# A nanobody against a Pseudovibrio capsid cement protein

How does a binder hold a surface where oily side chains lie among histidines and polar backbone groups? Covering the oily parts releases water, but any polar group buried along with them needs a new hydrogen-bond partner. That is the problem posed by this site on a capsid cement protein from Pseudovibrio, and the binder facing it is a nanobody. All structures and binding effects here come from computation, with nothing measured.

Target sequence, possibly one domain of the protein: MQQFGLIKNFTSQGVTAKYRLIAPGTKGGHTKCAALDEKILGTSGVRGAKDGERLDVYLDGIRPVTFGGDVAFGDPLTSDAQGRAIKAEPASGVTIAIGGHAMCTATAGAVGDMHVLPGYITG

Starting nanobody: QVQLVESGGGLVQAGDSLRLSCAASGRTEGTLFMGWFRQAPGKERERVASIYLPYGITDYADSVKGRFTISRDNAKRTLYLQMNTLKPEDTAVYYCAARYKYRWDYWGQGTQVTVSS

Numbering runs sequentially along each chain, with no antibody scheme. Each trial makes replacements in the parent sequence, meaning the best design so far, and is compared with it.

All three binding loops of the starting nanobody meet the target. In CDR1, Phe33 rests on target Phe73, Gly74, His101 and Met103. CDR2 sets Tyr52, Tyr55, Ile57 and Asp59 across target Ile62, Phe73, Met103 and His115. In CDR3, Arg99 hydrogen-bonds to the backbone of target Gly74, while Tyr102 lies on target Pro76 and Ile121 and bonds to the backbone of target Thr122.

## CDR2 and the surface around target Phe73

Trial 1. Is a variant with S50T and Y55E predicted to bind less or more avidly than the parent sequence?

Result: Far less avidly. In the parent, binder Ser50 grazes target Phe73, and binder Tyr55 covers target Ile62 and His115. Glutamate offers charge where a ring meets an oily neighbor, which may be costly. However, the variant has no reliable pose, and the two replacements cannot be separated.

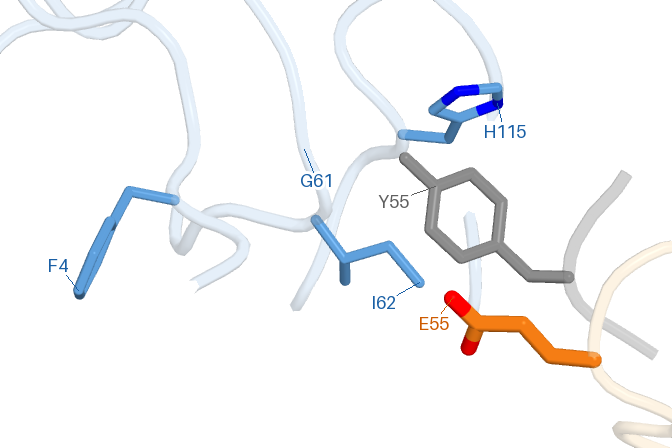
Y55E near target Ile62 and His115, with the old side chain gray, the new one orange and target residues blue. Throughout, dashed lines are the polar contacts of just the one model drawn; a bond that most other predictions lack is treated as absent in the text.

Trial 2. How would you rate S50A, L53V and K101H together for affinity: positive, negative or null?

Result: Positive, by prediction. Binder Ala50 settles against target Phe73, which serine only brushed, and framework Arg47 gains a hydrogen bond to that residue's backbone. Binder position 53 stays clear of the target, and binder position 101 still only skims target His101. A methyl group plausibly suits the phenyl ring better than a hydroxyl, though the credit is shared. All three replacements enter the parent sequence.

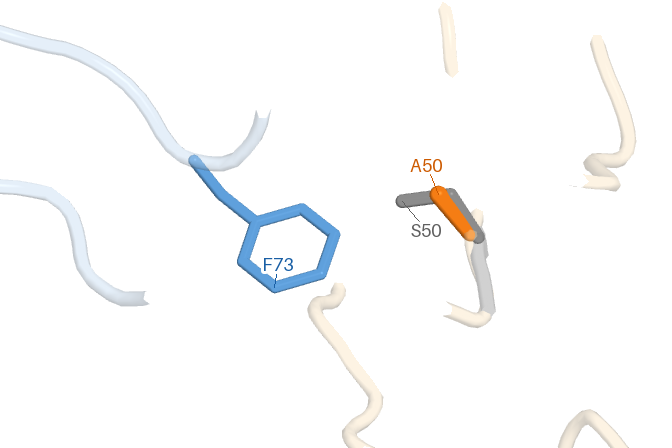
S50A beside target Phe73.

Trial 3. Would a variant with A50W, T58V and R99H be expected to bind less well than the parent sequence?

Result: Yes, much less well. No dependable pose emerges. Tryptophan may be too large for the place where binder Ala50 meets target Phe73, and histidine may be too short to repeat binder Arg99's bond to target Gly74. Binder Thr58 has only a glancing contact with target Phe73 to lose.

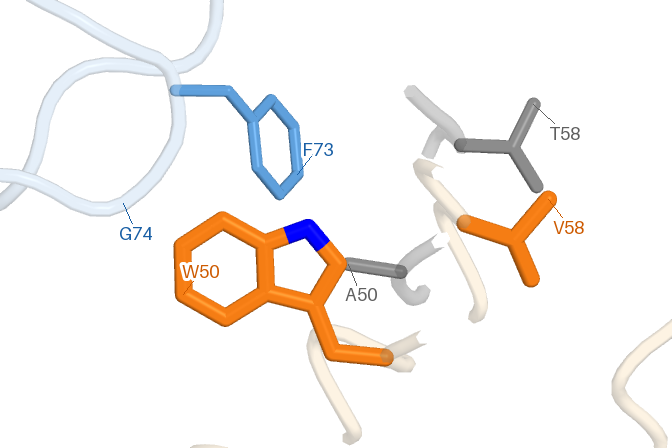
A50W and T58V near target Phe73 and Gly74.

Trial 4. Is the pair T31I and Y52L neutral as far as modelled binding goes?

Result: No, it is detrimental. Binder position 31 makes no lasting contact either way. Binder Leu52 keeps tyrosine's packing on target Met103 and His115 but loses the hydrogen bond to His115. Leucine has no polar group to offer the histidine, which is a likely explanation.

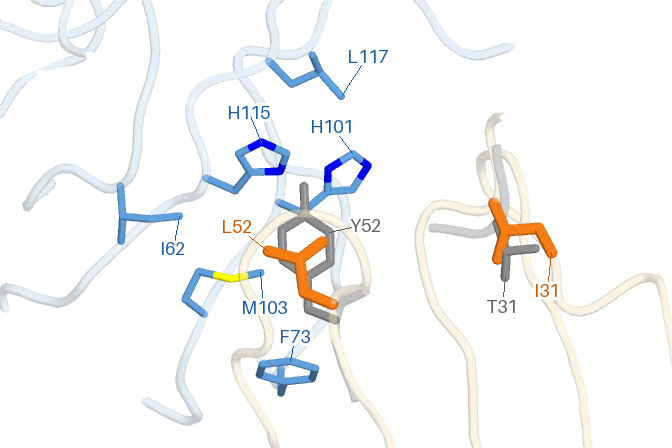
Y52L and T31I, with target Phe73, Met103, His115 and Leu117.

## The binder's rings and their neighbors

Trial 5. If the binder carries A50S, Y52L and Y102W, does its predicted binding get stronger?

Result: No, it weakens greatly. The replacements disturb binder Ala50 on target Phe73, binder Tyr52 on target Met103 and His115, and binder Tyr102 on target Pro76 and Ile121. With no trustworthy pose, we cannot tell whether tryptophan itself fits.

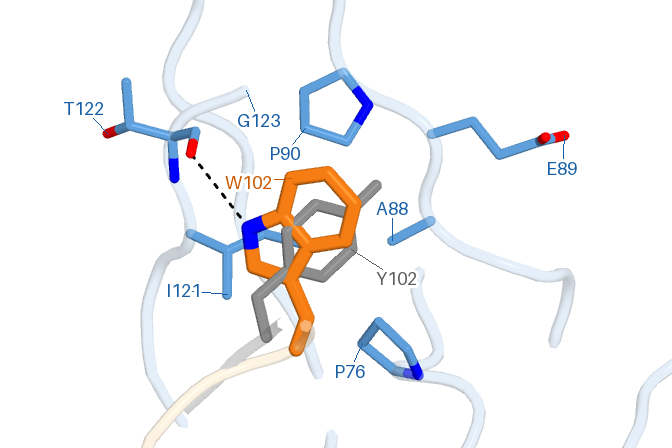
Y102W near target Pro76, Pro90 and Ile121.

Trial 6. True or false: Y55S, Y102K and R103Q together favor binding in the model?

Result: False; they strongly disfavor it. Binder Ser55 only brushes target Ile62 and Met103, giving up tyrosine's cover of Ile62 and His115. Binder Lys102 leaves target Pro76 and Ile121, lying on Gly123 and bonding to the backbone of Thr122 and Gly123. Binder Phe33 also loses target Met103, while binder position 103 has no stable contact either way. The new hydrogen bonds apparently cannot repay the lost packing.

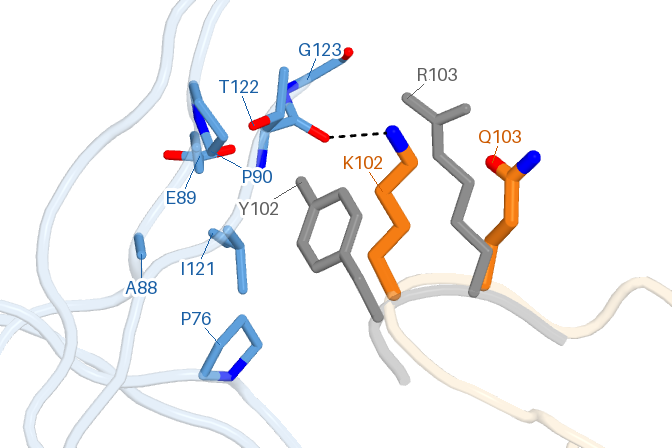
Y102K and R103Q, with target Pro76, Ile121, Thr122 and Gly123.

Trial 7. With H101L and R103T, should we expect the binder to hold the target less or more avidly?

Result: Less avidly, the prediction says. Binder position 101 skims target His101 before and after, and binder position 103 forms no persistent contact in either version. The contacts do not explain this loss.

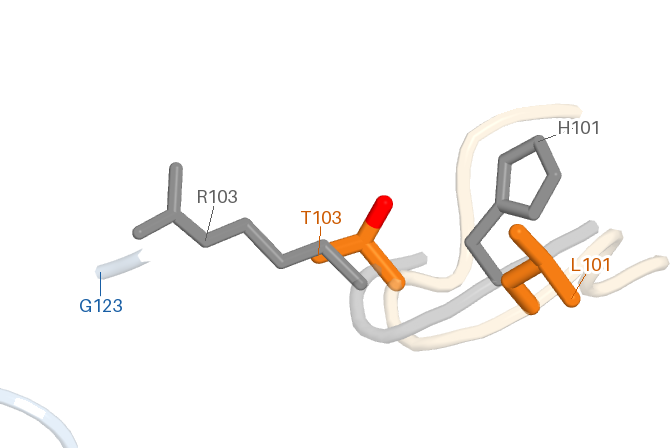
H101L and R103T near target Gly123.

Trial 8. Are L32F, Y52L and Y55G together positive, negative or null for computed affinity?

Result: Strongly negative. Both CDR2 tyrosines that meet target His115 disappear, while binder Leu32, lightly touching target His101 and Leu117, grows into a ring. Losing the tyrosines is a plausible cause, but the pose is too uncertain to show it.

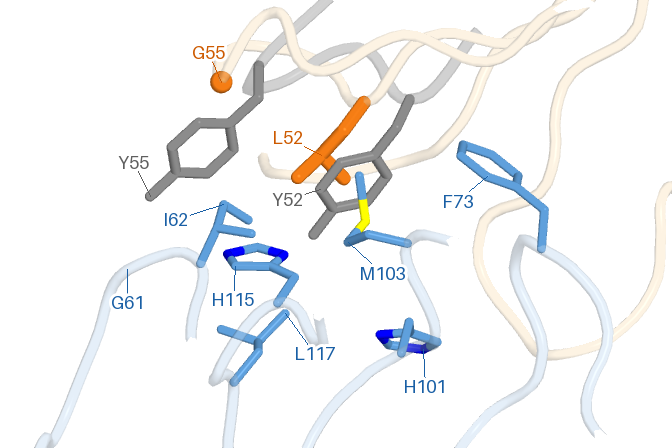
Y52L and Y55G, with target Ile62, Met103 and His115.

Trial 9. Would F33L, Y52I and Y55R make the modelled complex bind less well?

Result: Yes, far less well. The rings of binder Phe33, Tyr52 and Tyr55 together span the target from Phe73 through Met103 to His115. Branched or charged substitutes probably cannot supply the same broad, flat cover, although the variant yields no convincing pose to inspect.

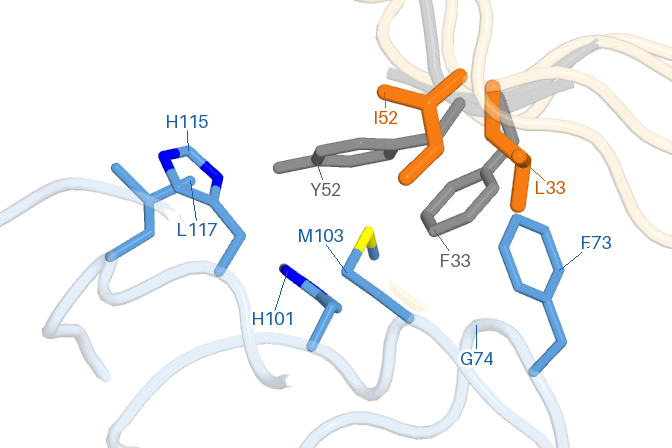
Y52I and F33L, laid onto the earlier design's pose, with target Phe73, His101, Met103 and His115.

## The loops around target Gly74, His101 and Ile121

Trial 10. Is T31I alone a neutral replacement for predicted binding?

Result: No, it is beneficial. Neither threonine nor isoleucine holds a contact at this CDR1 position, yet other residues draw closer. Binder Leu32 packs against target Leu117, binder Tyr102 reaches target Pro90, and the backbone of binder His101 bonds to target His101. The effect seems indirect, perhaps through loop shape. It also points to Y52L as the liability in trial 4. T31I joins the parent sequence.

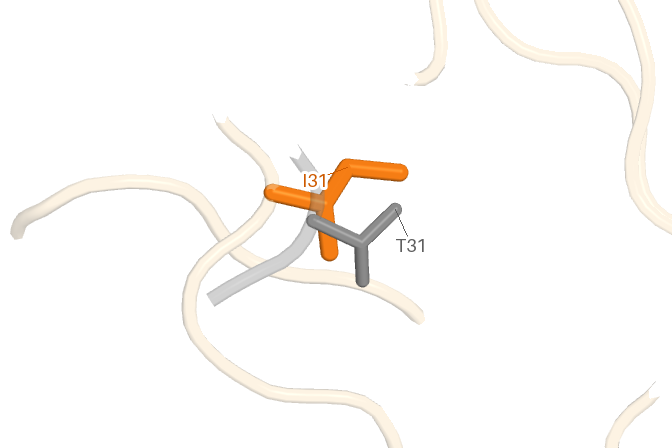
T31I, with no target residue close enough to be drawn.

Trial 11. If the binder carries R99M, is its binding expected to strengthen?

Result: No, it is computed to weaken sharply. Binder Arg99 hydrogen-bonds to the backbone of target Gly74, whereas methionine, long but without a donor, finds no partner. Binder Tyr102 gains a bond to the backbone of target Thr122 but slips off Pro90. This lone replacement suggests that arginine's polar tip anchors CDR3.

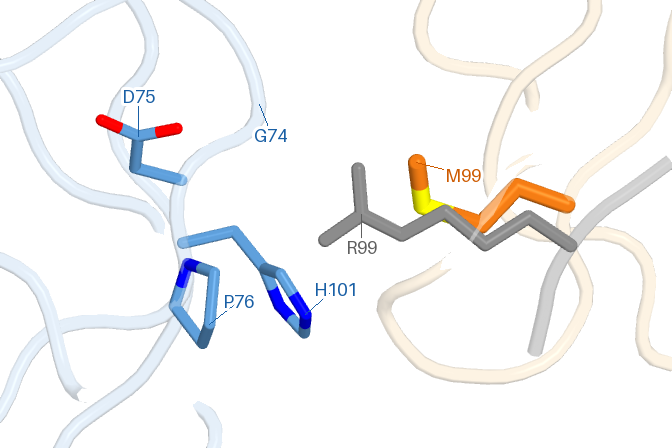
R99M near target Gly74, Asp75 and Pro76.

Trial 12. True or false: relative to the parent sequence, Y55F, D59N and R103D favor predicted binding?

Result: False; they disfavor it heavily. Binder Phe55 still covers target Ile62 and His115, and binder Asn59 still meets target Phe73. Binder Asp103 loses arginine's faint touch on target Thr122 and Gly123, the pose shifts, and the backbone bond from binder His101 to target His101 disappears. Charge reversal at binder position 103 may matter, but it is not isolated.

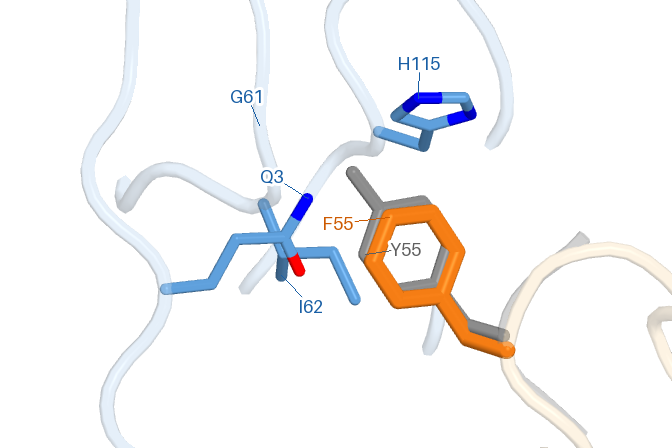
Y55F beside target Ile62 and His115.

Trial 13. Does the model have a variant with L32K, P54A and D105A binding less or more avidly?

Result: Much less avidly. Binder Lys32 only grazes target Leu117, where leucine makes a natural oily match. Binder Tyr102 gains target His101 but loses Pro90, and binder His101 loses its backbone bond. Binder positions 54 and 105 stay off the target, though they could influence loop shape.

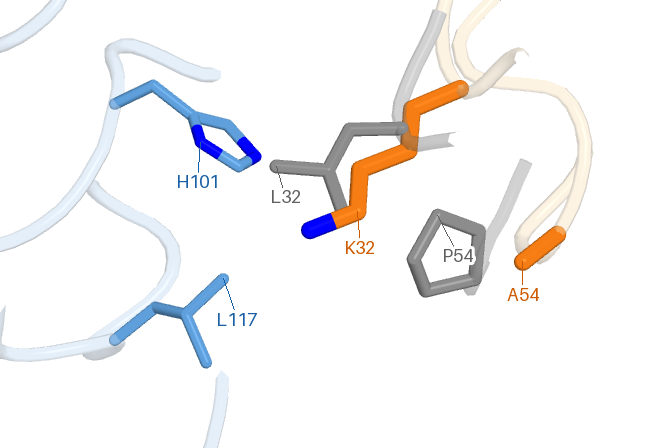
L32K and P54A, with target His101 and Leu117.

Trial 14. How do Y52T and Y102S rate for expected affinity: positive, negative or null?

Result: Negative, by a wide margin. Binder Thr52 touches target Phe73 and Met103 but abandons His115. Binder Ser102 loses tyrosine's whole seat on target Pro76, Pro90, Ile121 and Thr122, and binder Arg47 releases target Phe73. Both new residues keep a hydroxyl, which seems of little use without the ring's reach and surface.

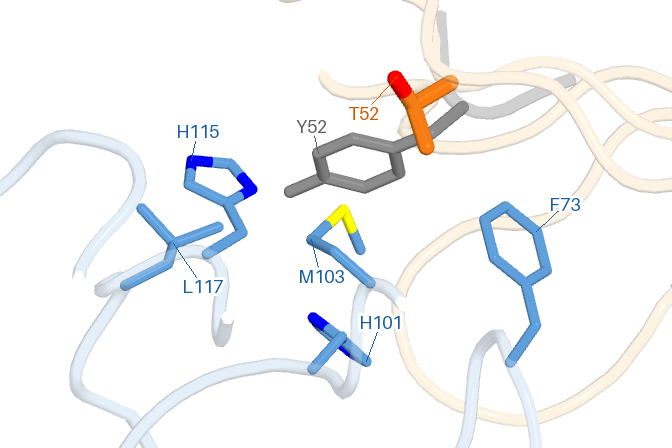
Y52T near target Phe73, Met103 and His115.

Trial 15. Would a variant with R99L and H101T be predicted to bind less well?

Result: Yes, considerably less well. Binder Leu99 cannot bond to target Gly74, and binder Thr101 loses the backbone bond to target His101. As in trial 11, binder Tyr102 trades target Pro90 for a bond to Thr122. The repetition supports the reading that a greasy side chain cannot do binder Arg99's job.

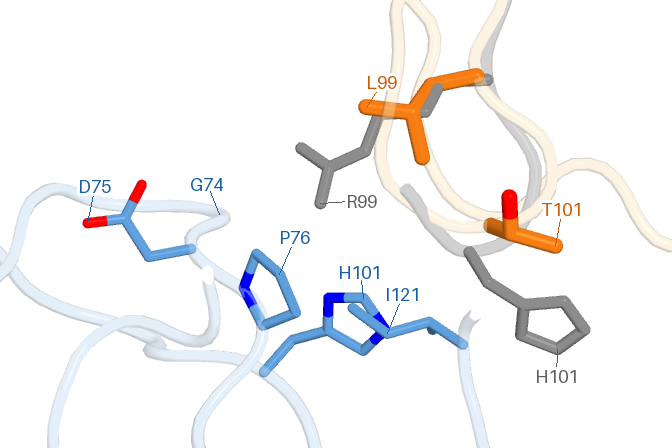
H101T and R99L, with target Gly74, His101 and Ile121.

Trial 16. Are Y100G and H101K, taken together, neutral for computed binding?

Result: No, they are beneficial. Binder Lys101 keeps the backbone bond to target His101 and adds packing on His101 and Ile121, presumably through its long hydrocarbon stem. Binder position 100 has no regular contact before or after, but glycine may let the loop settle differently. That could be why lysine engages better here than in the starting design. Both replacements pass into the parent sequence.

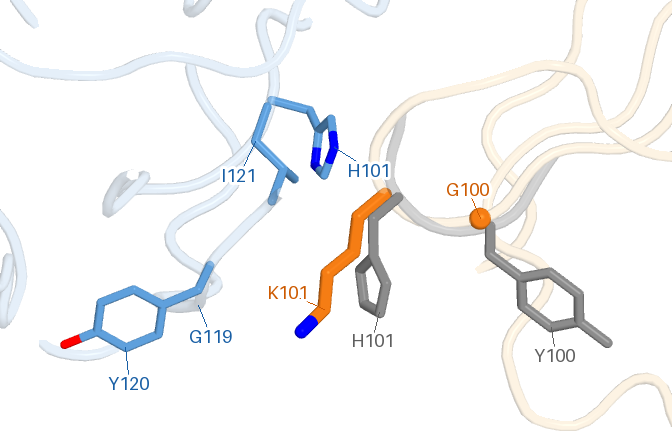
H101K and Y100G near target His101, Tyr120 and Ile121.

## Target Ile62, Leu117 and Met103

Trial 17. If the binder carries Y55G alone, does modelled binding get stronger?

Result: No, it weakens instead. Glycine leaves nothing to replace binder Tyr55's packing on target Ile62 and His115. This isolates a contribution from the tyrosine, most likely through the surface its ring covers.

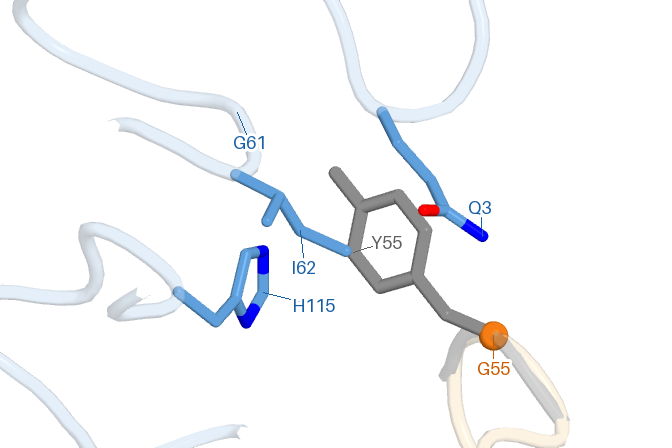
Y55G near target Ile62 and His115.

Trial 18. True or false: L32R and K101R together should favor binding?

Result: False; they are predicted to disfavor it. Binder Arg32 still lies on target Leu117. Binder Arg101 keeps its packing and backbone bond with target His101 but loses Ile121. That loss, or the charge beside target Leu117, could be responsible.

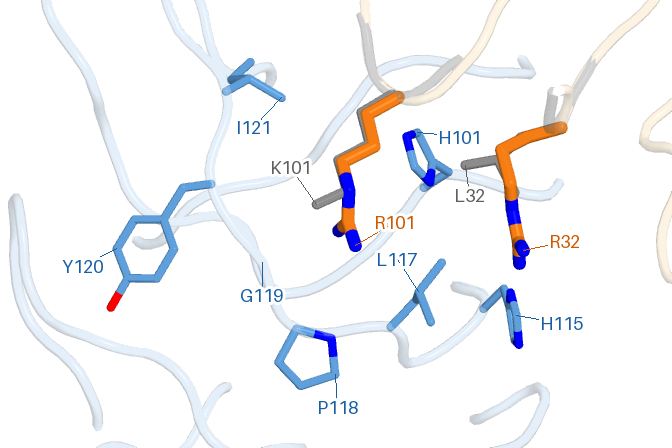
K101R and L32R, with target His101, Leu117 and Ile121.

Trial 19. Is the F33V variant computed to bind less or more avidly than the parent sequence?

Result: Far less avidly. Binder Val33 retains target Phe73 and Gly74 but no longer reaches His101 or Met103. Binder Tyr52 picks up target Phe73 and His101, and binder Leu32 trades target Leu117 for His101. Binder Arg47 and Lys101 both lose their hydrogen bonds. The phenyl ring appears to fill the center and keep its neighbors in place.

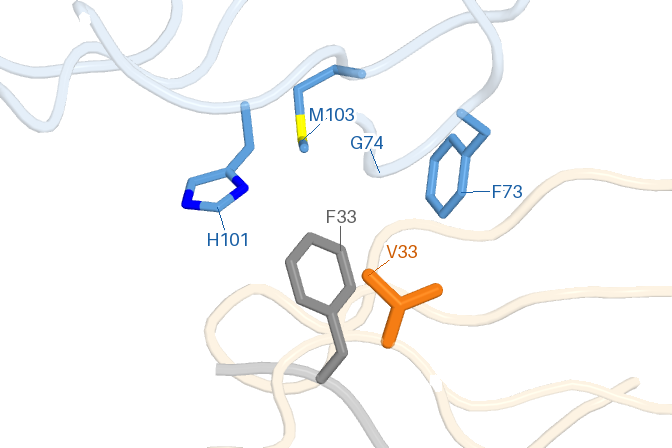
F33V among target Phe73, Gly74, His101 and Met103.

## What this target wants from a binder

The best design comes from trial 16. It has a confidently modelled interface and is predicted to bind far better than the start. It carries T31I, S50A, L53V and Y100G, with binder position 101 returned to lysine.

Final nanobody: QVQLVESGGGLVQAGDSLRLSCAASGRTEGILFMGWFRQAPGKERERVAAIYVPYGITDYADSVKGRFTISRDNAKRTLYLQMNTLKPEDTAVYYCAARGKYRWDYWGQGTQVTVSS

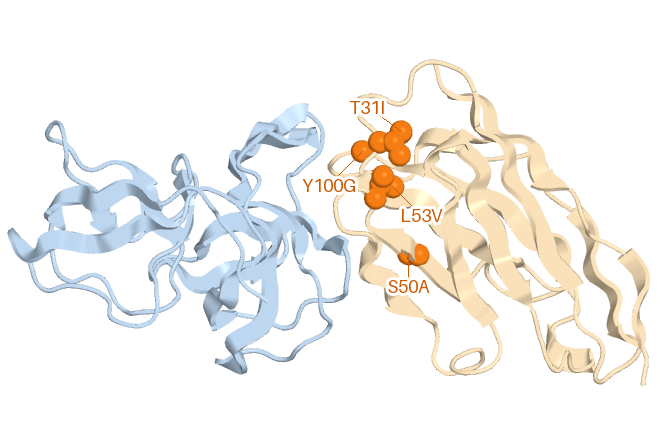
The whole final complex, with the target pale blue, the binder pale orange and side chains that differ from the start as orange spheres.

The predictions favor broad aromatic cover. Binder Phe33 bridges target Phe73, His101 and Met103, binder Tyr52 both packs on and bonds to target His115, and binder Tyr55 covers target Ile62. Binder Tyr102 lies across target Pro76, Pro90 and Ile121, although it is never replaced alone. Around these rings, the favored design keeps nonpolar side chains: a small Ala50, Leu32 against target Leu117, and Ile57 on target Ile62, Phe73 and Met103.

The predictions also favor donors that reach the target's backbone, most clearly binder Arg99 at target Gly74. In the final model, binder Arg47 does this at target Phe73, and binder Arg103 at target Thr122 and Gly123. Binder Lys101, alongside Gly100, adds packing on target Ile121, while binder Ile31 seems to help without touching the target.

The models advise against shrinking the contact rings or making binder position 99 nonpolar. With less certainty, since these replacements come in groups, they also discourage bulk at binder position 50, charge at 32 or 55, and giving up the arginine at 103.